A lone lysine stands out on a strand of our target, a bacterial GYD family protein, beside a helical face made largely of alanines and valines. Let us follow a ranked series of nanobody variants against that surface. The structures and the effects on binding all came from a prediction model, so take them as plausible estimates rather than measurements.

Here is the target: MALYMTQFSYSSDAWAALAKRPEDRGKVFGALVERFGGKFHDIYYCFGDYDGLVMYEAPDNATAAAIVVAATSPGHLKATKTTPLFTMSDAMELLRRAGGVSYRAPA

And here is the starting nanobody: QLQLVESGGGLVQAGGSMRLSCAASGSLGNSLVGWHRQAPGKQRELVAAIVEGEPIYDDSVKGRFTISRDNTKNTVYLQMNSLKVEDTAVYYCARFDFSDNRLESYWGQGTQVTVSS

Structure prediction before any mutation:
């Protein structure tokens, strides 16, 4: 299982619908993730270029991509950006491996 | 400017079969490709996709629908068997690219499938 973050932005129509009838979008997205064999962690709304983000696990990049494609199907999201994450444990292992080799730059 | 053109839709009796085709104007390569549908009064939903050569299906169509592609013809197919009235929808072909981790979507115009009882 790999860890992913997907940042998202709602369309104006989606914001209007949510303001009129608020709902926990984390539960809806979490159910989708589980249908693909993943594990949902959290949803947050945020300031900045995106309106929020979701944290979840999926078996691989292809499954994470399928989850994002399914989530965008209704057309209520105007943008998404999906980033695979390394845990601190993963980062420690990759750094140990990198530190054991040297690399010669082109001359 | 990739173009996607669906064909093969129409009227079919419940229990029948139909094959949709989606011709691409350029190479599909290893792109994520799929079929979506939008039933009357409902939101558009994923029906099937090919992701790194592996097909995935919505639970409502598993065992009845088969997605495939022919890269020599730049064409994606959806074979629909044991059709139900609930399968009535406009079916869209789509290609999805992750560029700089962002999803870019390319959609066809849609083809109507009507399943009569």
């Amino acid at each position: 299982m790999a860890l992913y973050m997907t940042q998202f932005s709602y369309s104006s129509d989606a914001w209007a619908a949510l303001a009129k009838r608020p709902e926990d979008r984390g539960k809806v997205f979490g159910a989708l993730v589980e249908r693909f064999g993943g594990k949902f962690h959290d949803i947050y709304y945020c300031f900045g270029d995106y309106d929020g983000l979701v944290m979840y696990e999926a078996p691989d990049n292809a499954t994470a991509a399928a989850i994002v494609v399914a989530a965008t199907s209704p057309g209520h999201l105007k943008a998404t950006k999906t980033t695979p994450l390394f845990t601190m444990s993963d980062a420690m292992e990759l750094l140990r491996r990198a530190g054991g080799v040297s690399y010669r730059a082109p001359a | 400017q990739l173009q996607l053109v669906e064909s093969g839709g129409g009227l079919v009796q419940a229990g029948g079969s139909m094959r949709l085709s989606c011709a691409a104007s350029g190479s599909l390569g290893n792109s994520l490709v799929g079929w979506h549908r939008q039933a009357p009064g409902k939101q558009r939903e994923l029906v099937a996709a090919i992701v790194e050569g592996e097909p995935i299906y919505d639970d409502s169509v598993k065992g009845r629908f088969t997605i495939s592609r022919d890269n020599t013809k730049n064409t994606v197919y959806l074979q629909m068997n044991s059709l139900k009235v609930e399968d009535t929808a406009v079916y869209y072909c789509a290609r999805f690219d992750f560029s700089d981790n962002r999803l870019e979507s390319y959609w066809g115009q849609g083809t109507q499938v009507t399943v009569s009882s």

Numbering runs sequentially along each chain, with no antibody scheme. At the start, the binder's CDR3 loop lay across the target's helix from A65 to T72 and reached that lysine, K81, and its neighbour T82. CDR2 touched target F36, A62 and A66, while the framework met target A70, S73 and P74. Each trial made one change to the best design so far, which I will call the template.

## Trial 1: F98V

We begin in CDR3, where F98 rested against the target's A65 and V68. Per the model, F98V probably impaired recognition of the target severely. No reliable binding arrangement emerged, so I can only infer that valine was too short to reach the helix as the ring had.

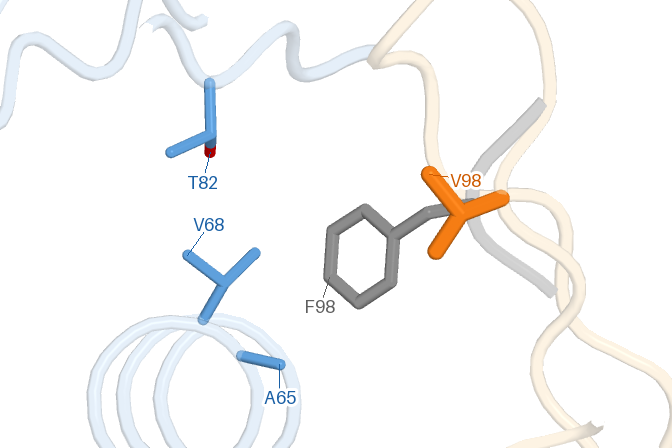
F98V near target A65, V68 and T82, with the old side chain in gray, the new one in orange and target residues in blue. Here and below, any dashes link polar atoms that lie close in one sampled model; the text counts only contacts that most of the models share.

## Trial 2: R102Y

Further along CDR3, R102 lay against target K81, one positive charge beside another. Where R102Y was made, the binder's predicted affinity fell steeply, and the model could not place the nanobody with confidence. Removing a like charge sounds helpful, but arginine apparently supplied something that tyrosine could not.

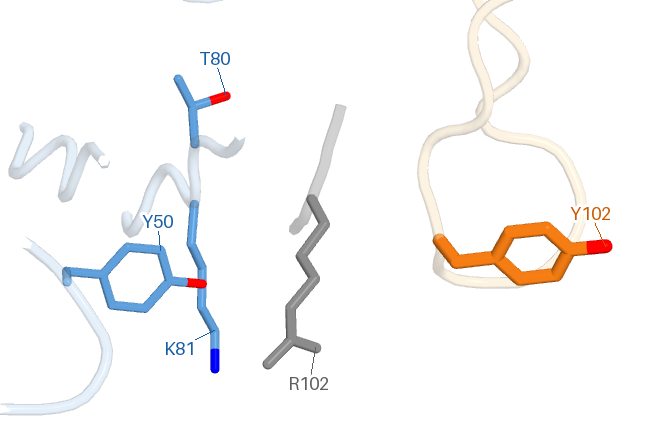
R102Y laid onto the template's pose, with target Y50, T80 and K81.

## Trial 3: L103V

Next door, the binder's L103 touched T72 on the target helix. With L103V, the binder's modelled hold loosened greatly, and no convincing complex formed. Valine is also hydrophobic, but it is shorter and branches nearer the backbone, so reach and shape probably mattered.

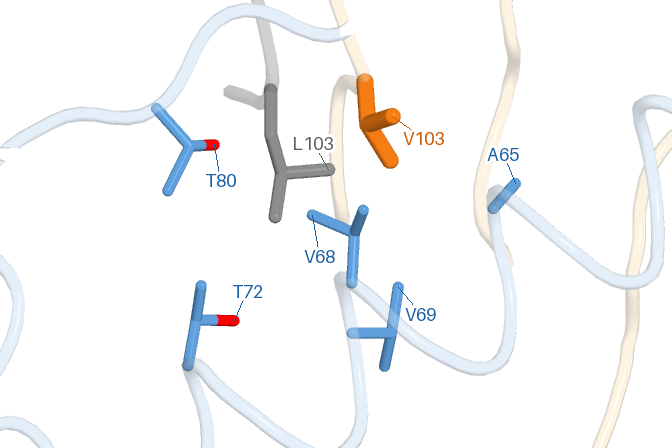
L103V with target A65, V68, V69, T72 and T80.

## Trial 4: N101G

In CDR3, N101 leaned on target K81 and T82 and shared a backbone hydrogen bond with T82. Per the model, N101G probably enhanced recognition a great deal, and this variant became the template.

Glycine kept the backbone bond. Meanwhile, binder D100 gained a salt bridge to target K81, and binder F98 gained contact with target V69. Having no side chain, glycine can adopt backbone angles that other residues find costly, which may have let the loop settle and its neighbours engage.

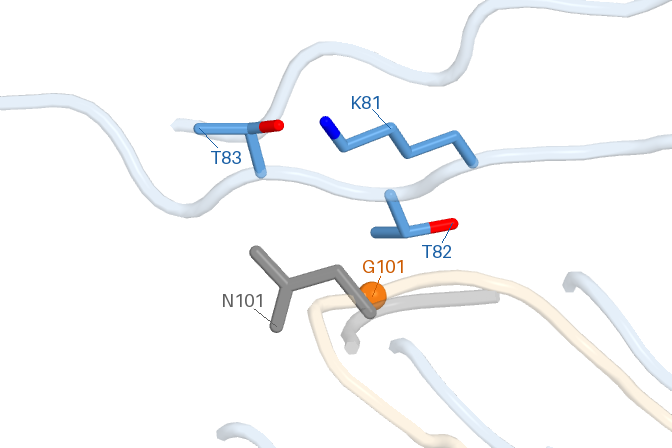
N101G with target K81, T82 and T83.

## Trial 5: G101H

That glycine met target T82 through its backbone alone. Where G101H was made, computed affinity dropped sharply. Histidine kept the bond, added another to the T82 backbone and touched target K81, but binder D100 lost its salt bridge. The new contacts seemingly did not repay the disturbance to the loop.

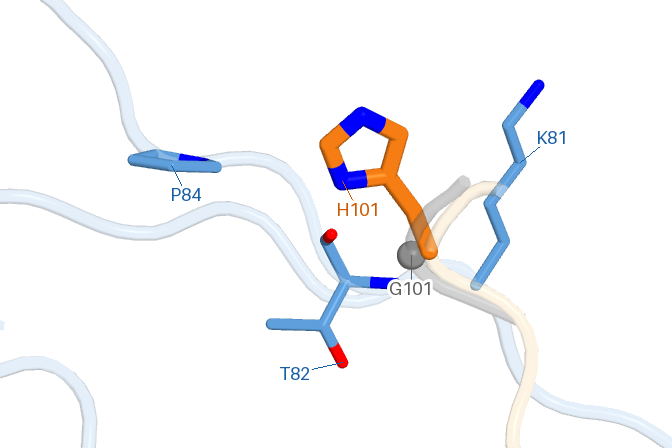
G101H with target K81, T82 and P84.

## Trial 6: F98Y

The binder's F98 now covered target A65, V68 and V69. With F98Y, which adds just a hydroxyl, the predicted hold loosened. Tyrosine retained only A65. Binder L32 also lost target A65, and binder L103 lost both target T72 and a backbone hydrogen bond to target T80. A polar tip on this nonpolar patch probably displaced the ring and its neighbours.

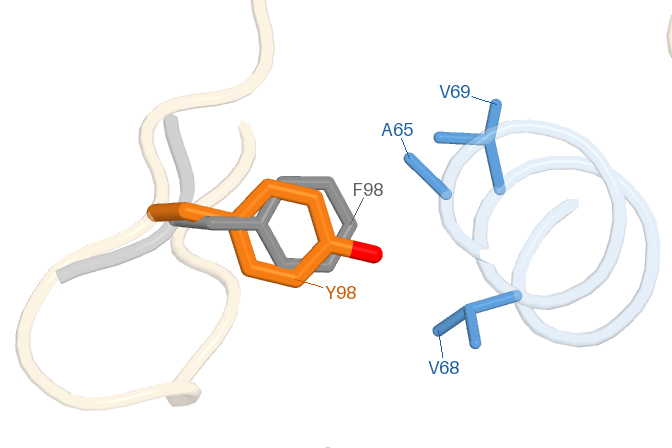
F98Y with target A65, V68 and V69.

## Trial 7: R102Q

Back at the binder's R102, alongside target K81, glutamine offered a neutral, flexible side chain. The model indicated that R102Q probably impaired recognition badly. It gave no trustworthy placement to inspect, but being polar and flexible was evidently insufficient; perhaps arginine's length or charge counted.

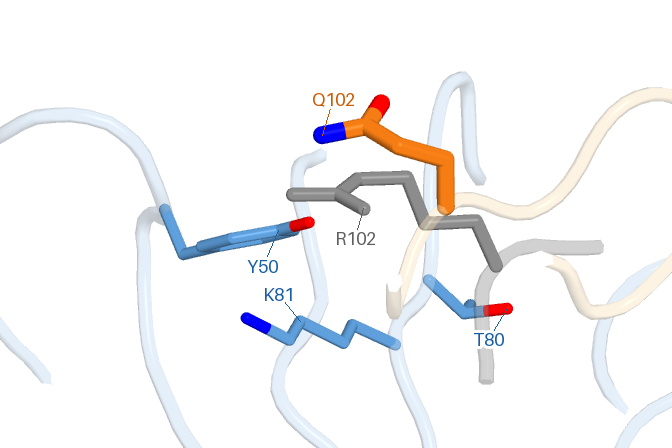
R102Q superimposed on the template's pose, with target Y50, T80 and K81.

## Trial 8: G101W

Here the binder's G101, bonded to the backbone of target T82, received the largest side chain of all. Where G101W was made, expected affinity plunged, and the binding geometry became uncertain. Presumably the loop could not house tryptophan while lying against the strand.

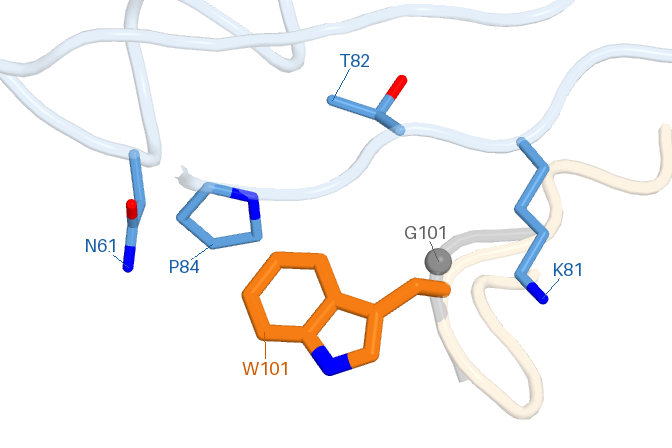
G101W with target N61, K81, T82 and P84.

## Trial 9: G101Q

What about a slimmer side chain at the same backbone contact with target T82? With G101Q, the computed hold became far looser. Glutamine preserved that bond and touched target K81, yet binder D100 lost its salt bridge and binder F98 lost target V69. Those were the very gains that had accompanied glycine, suggesting that this position governed how the surrounding loop sat.

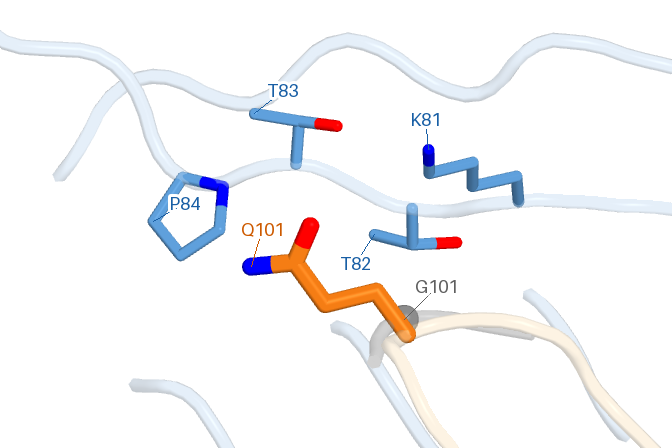
G101Q with target K81, T82, T83 and P84.

## Trial 10: F96L

Near the base of CDR3, F96 sat against target V69. Per the model, F96L probably weakened recognition by a wide margin. Leucine still touched V69, and the backbones of binder R44 and E45 gained hydrogen bonds to target S73. However, binder L32 lost target A65, binder H36 lost its packing against S73, and binder L103 lost its backbone bond to target T80. A flat ring may have supported this arrangement better than a branched chain.

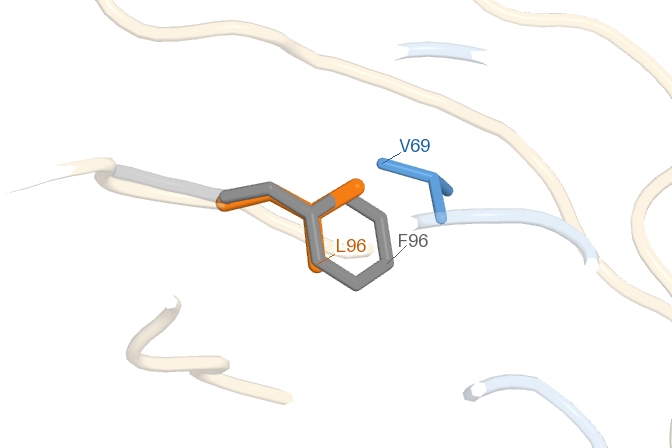
F96L with target V69.

## Trial 11: G101F

Phenylalanine came next at the binder's G101, the backbone partner of target T82. Where G101F was made, predicted affinity slid a long way. The model found no dependable arrangement, and as with tryptophan, I would suspect crowding or lost backbone freedom.

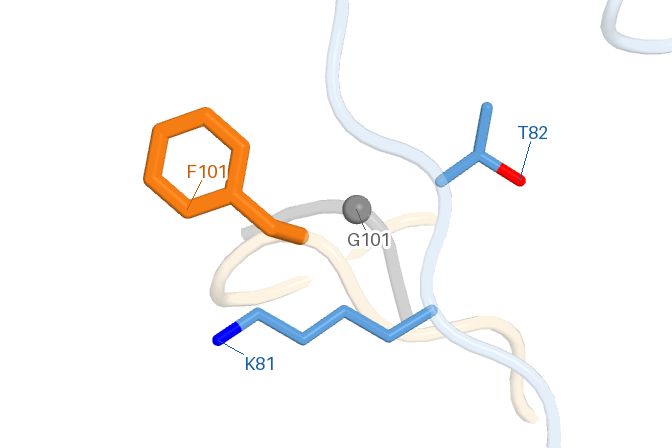
G101F with target K81 and T82.

## Trial 12: R102W

An aromatic face can attract a lysine's charge, and this change put a broad one where binder R102 touched target K81. With R102W, the modelled hold slackened drastically. No credible complex remained, so there was no evidence that ring and lysine could pair here.

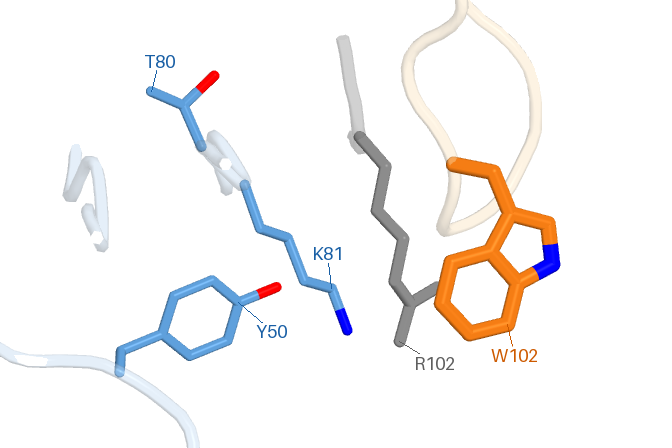
R102W overlaid on the template's pose, with target Y50, T80 and K81.

## Trial 13: R102F

A smaller, wholly nonpolar ring then replaced the same arginine beside target K81. According to the model, R102F probably did great harm to recognition, again leaving the placement unresolved. Arginine may have helped shape the loop or keep it solvated, but the contacts did not explain the preference.

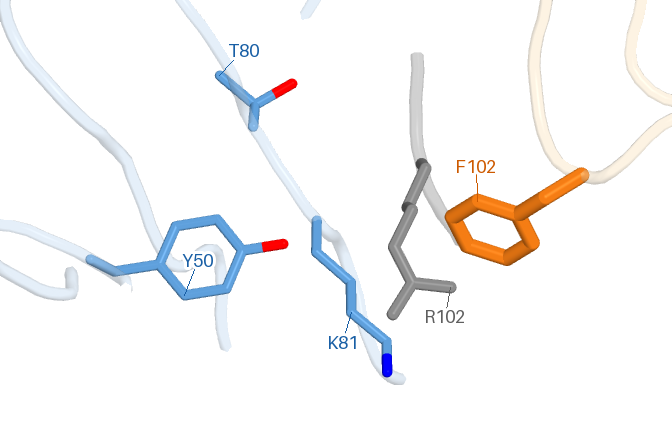
R102F laid onto the template's pose, with target Y50, T80 and K81.

## Trial 14: E52D

Let us turn to CDR2, where E52 touched A62 on the target helix. Where E52D was made, predicted affinity was essentially preserved, and the template stayed as it was. The shorter aspartate only grazed A62, which suggests that this contact contributed little.

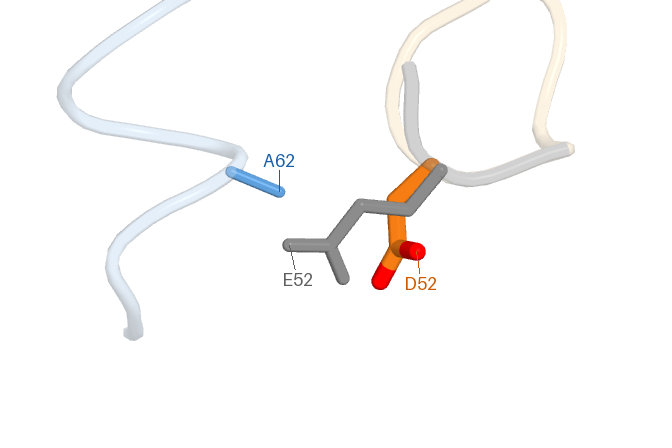
E52D with target A62.

## Trial 15: E52M

Methionine removed the charge from that same contact with target A62. With E52M, the expected hold was about unchanged, and the template kept glutamate. Methionine reached target N61 as well as A62, while binder H36 stopped packing against target S73. The position seemed fairly indifferent to charge.

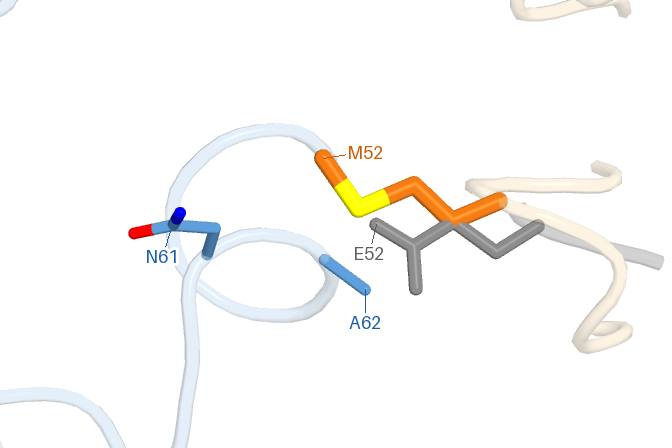
E52M with target N61 and A62.

## Trial 16: L32M

Over in CDR1, L32 nestled against target A65 and V69. Per the model, L32M probably enhanced recognition, and it joined N101G in the template. Methionine touched the same residues, so the contacts alone gave no explanation. Its flexible, unbranched chain may have fitted the shallow hydrophobic surface more closely.

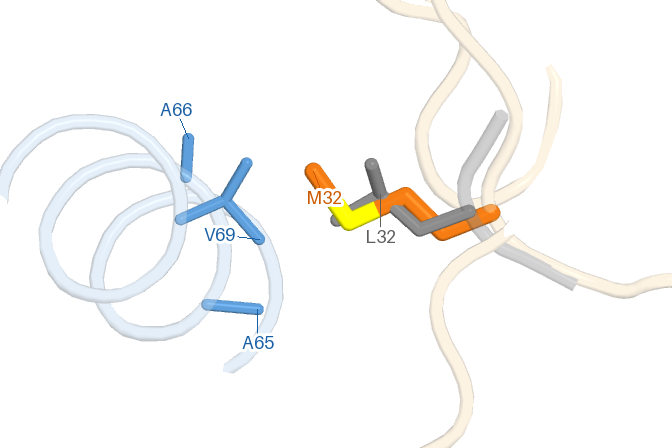
L32M with target A65, A66 and V69.

## Trial 17: G101N

On this new template, binder G101, still bonded to the backbone of target T82, went back to asparagine. Where G101N was made, computed affinity fell heavily. Asparagine kept that bond, added another and pressed against T82, but the salt bridge from binder D100 to target K81 disappeared. Once again, the fit of the whole loop appeared to outweigh extra local contacts.

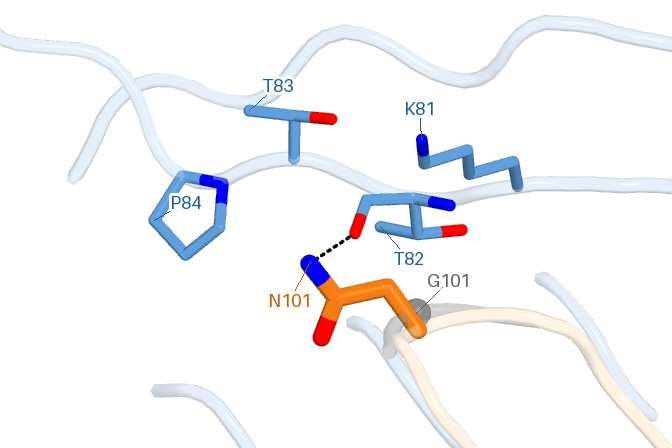
G101N with target K81, T82, T83 and P84.

## Trial 18: E104K

The binder's E104, in CDR3, had no lasting contact with the target. With E104K, a full charge reversal, the predicted hold stayed much the same, and the change was not carried forward. Lysine found no steady partner either, so this side chain probably lay too far away to matter.

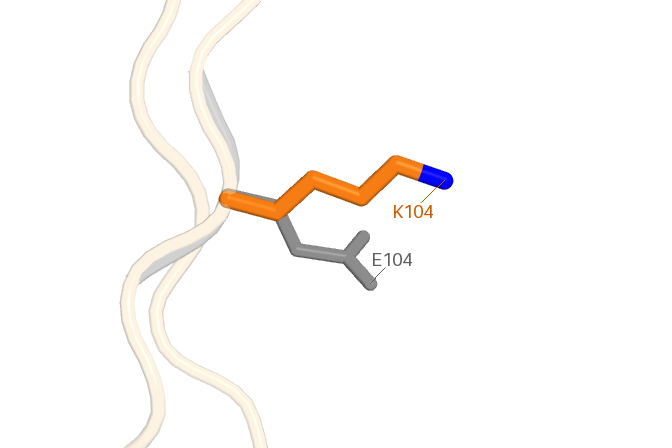
E104K, with no target residue close enough to be drawn.

## Trial 19: F96H

Histidine put a smaller, more polar ring where binder F96 met target V69. Per the model, F96H probably improved recognition, and it entered the template. Histidine kept the V69 contact, the backbones of binder R44 and E45 gained hydrogen bonds to target S73, and binder H36 lost its packing there.

Notice that leucine had produced those same shifts around S73, so they cannot alone explain the gain. Histidine, however, spared the contact of binder residue 32 with target A65 and the bond from binder L103 to target T80. Perhaps a compact, flat ring let the framework approach without unseating the loops.

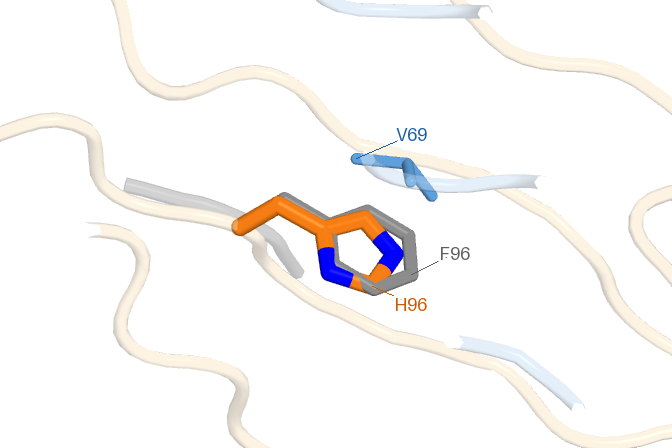
F96H with target V69.

## The resulting design

The best design overall carried N101G, L32M and F96H. It was predicted to bind far better than the start, with a confidently modelled interface.

Here is its sequence: QLQLVESGGGLVQAGGSMRLSCAASGSLGNSMVGWHRQAPGKQRELVAAIVEGEPIYDDSVKGRFTISRDNTKNTVYLQMNSLKVEDTAVYYCARHDFSDGRLESYWGQGTQVTVSS

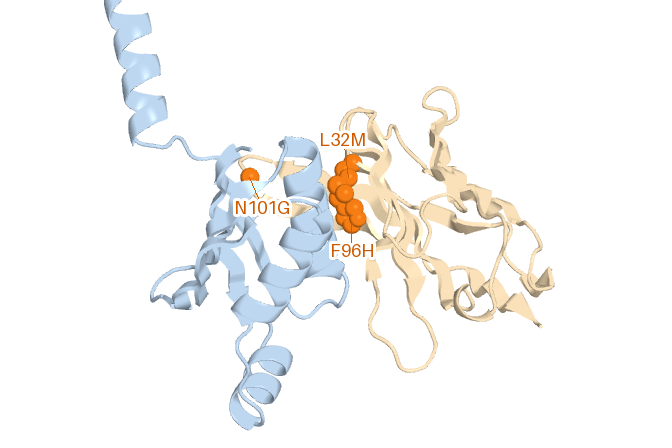
The whole final complex, with the target in pale blue, the binder in pale orange and the side chains that differ from the start as orange spheres.

So what did this target want from a binder? Along its helix, the predictions favored closely fitted side chains converging on target V69: methionine at binder position 32, a ring at 96, preferably histidine, phenylalanine at 98 and leucine at 103. They argued against leucine at 96, valine at 98 or 103, and an added hydroxyl at 98.

Along the strand, they favored backbone pairing from binder G101 and L103 to target T82 and T80, with binder D100 bridging to target K81. Every side chain tried at 101 was far worse than glycine in the model. Arginine was likewise preferred at 102 over glutamine and the aromatic residues tried, despite the neighbouring positive charge.

Around this core, the binder's framework met target A70, S73 and P74, its V51 and I56 covered target A62, F36 and A66, and its D58 formed a salt bridge with target R35, though no trial varied those positions. Binder positions 52 and 104 tolerated the changes tried. Above all, the predictions favored snug, mostly nonpolar cover for the helix and a glycine in the loop beside the target's lysine.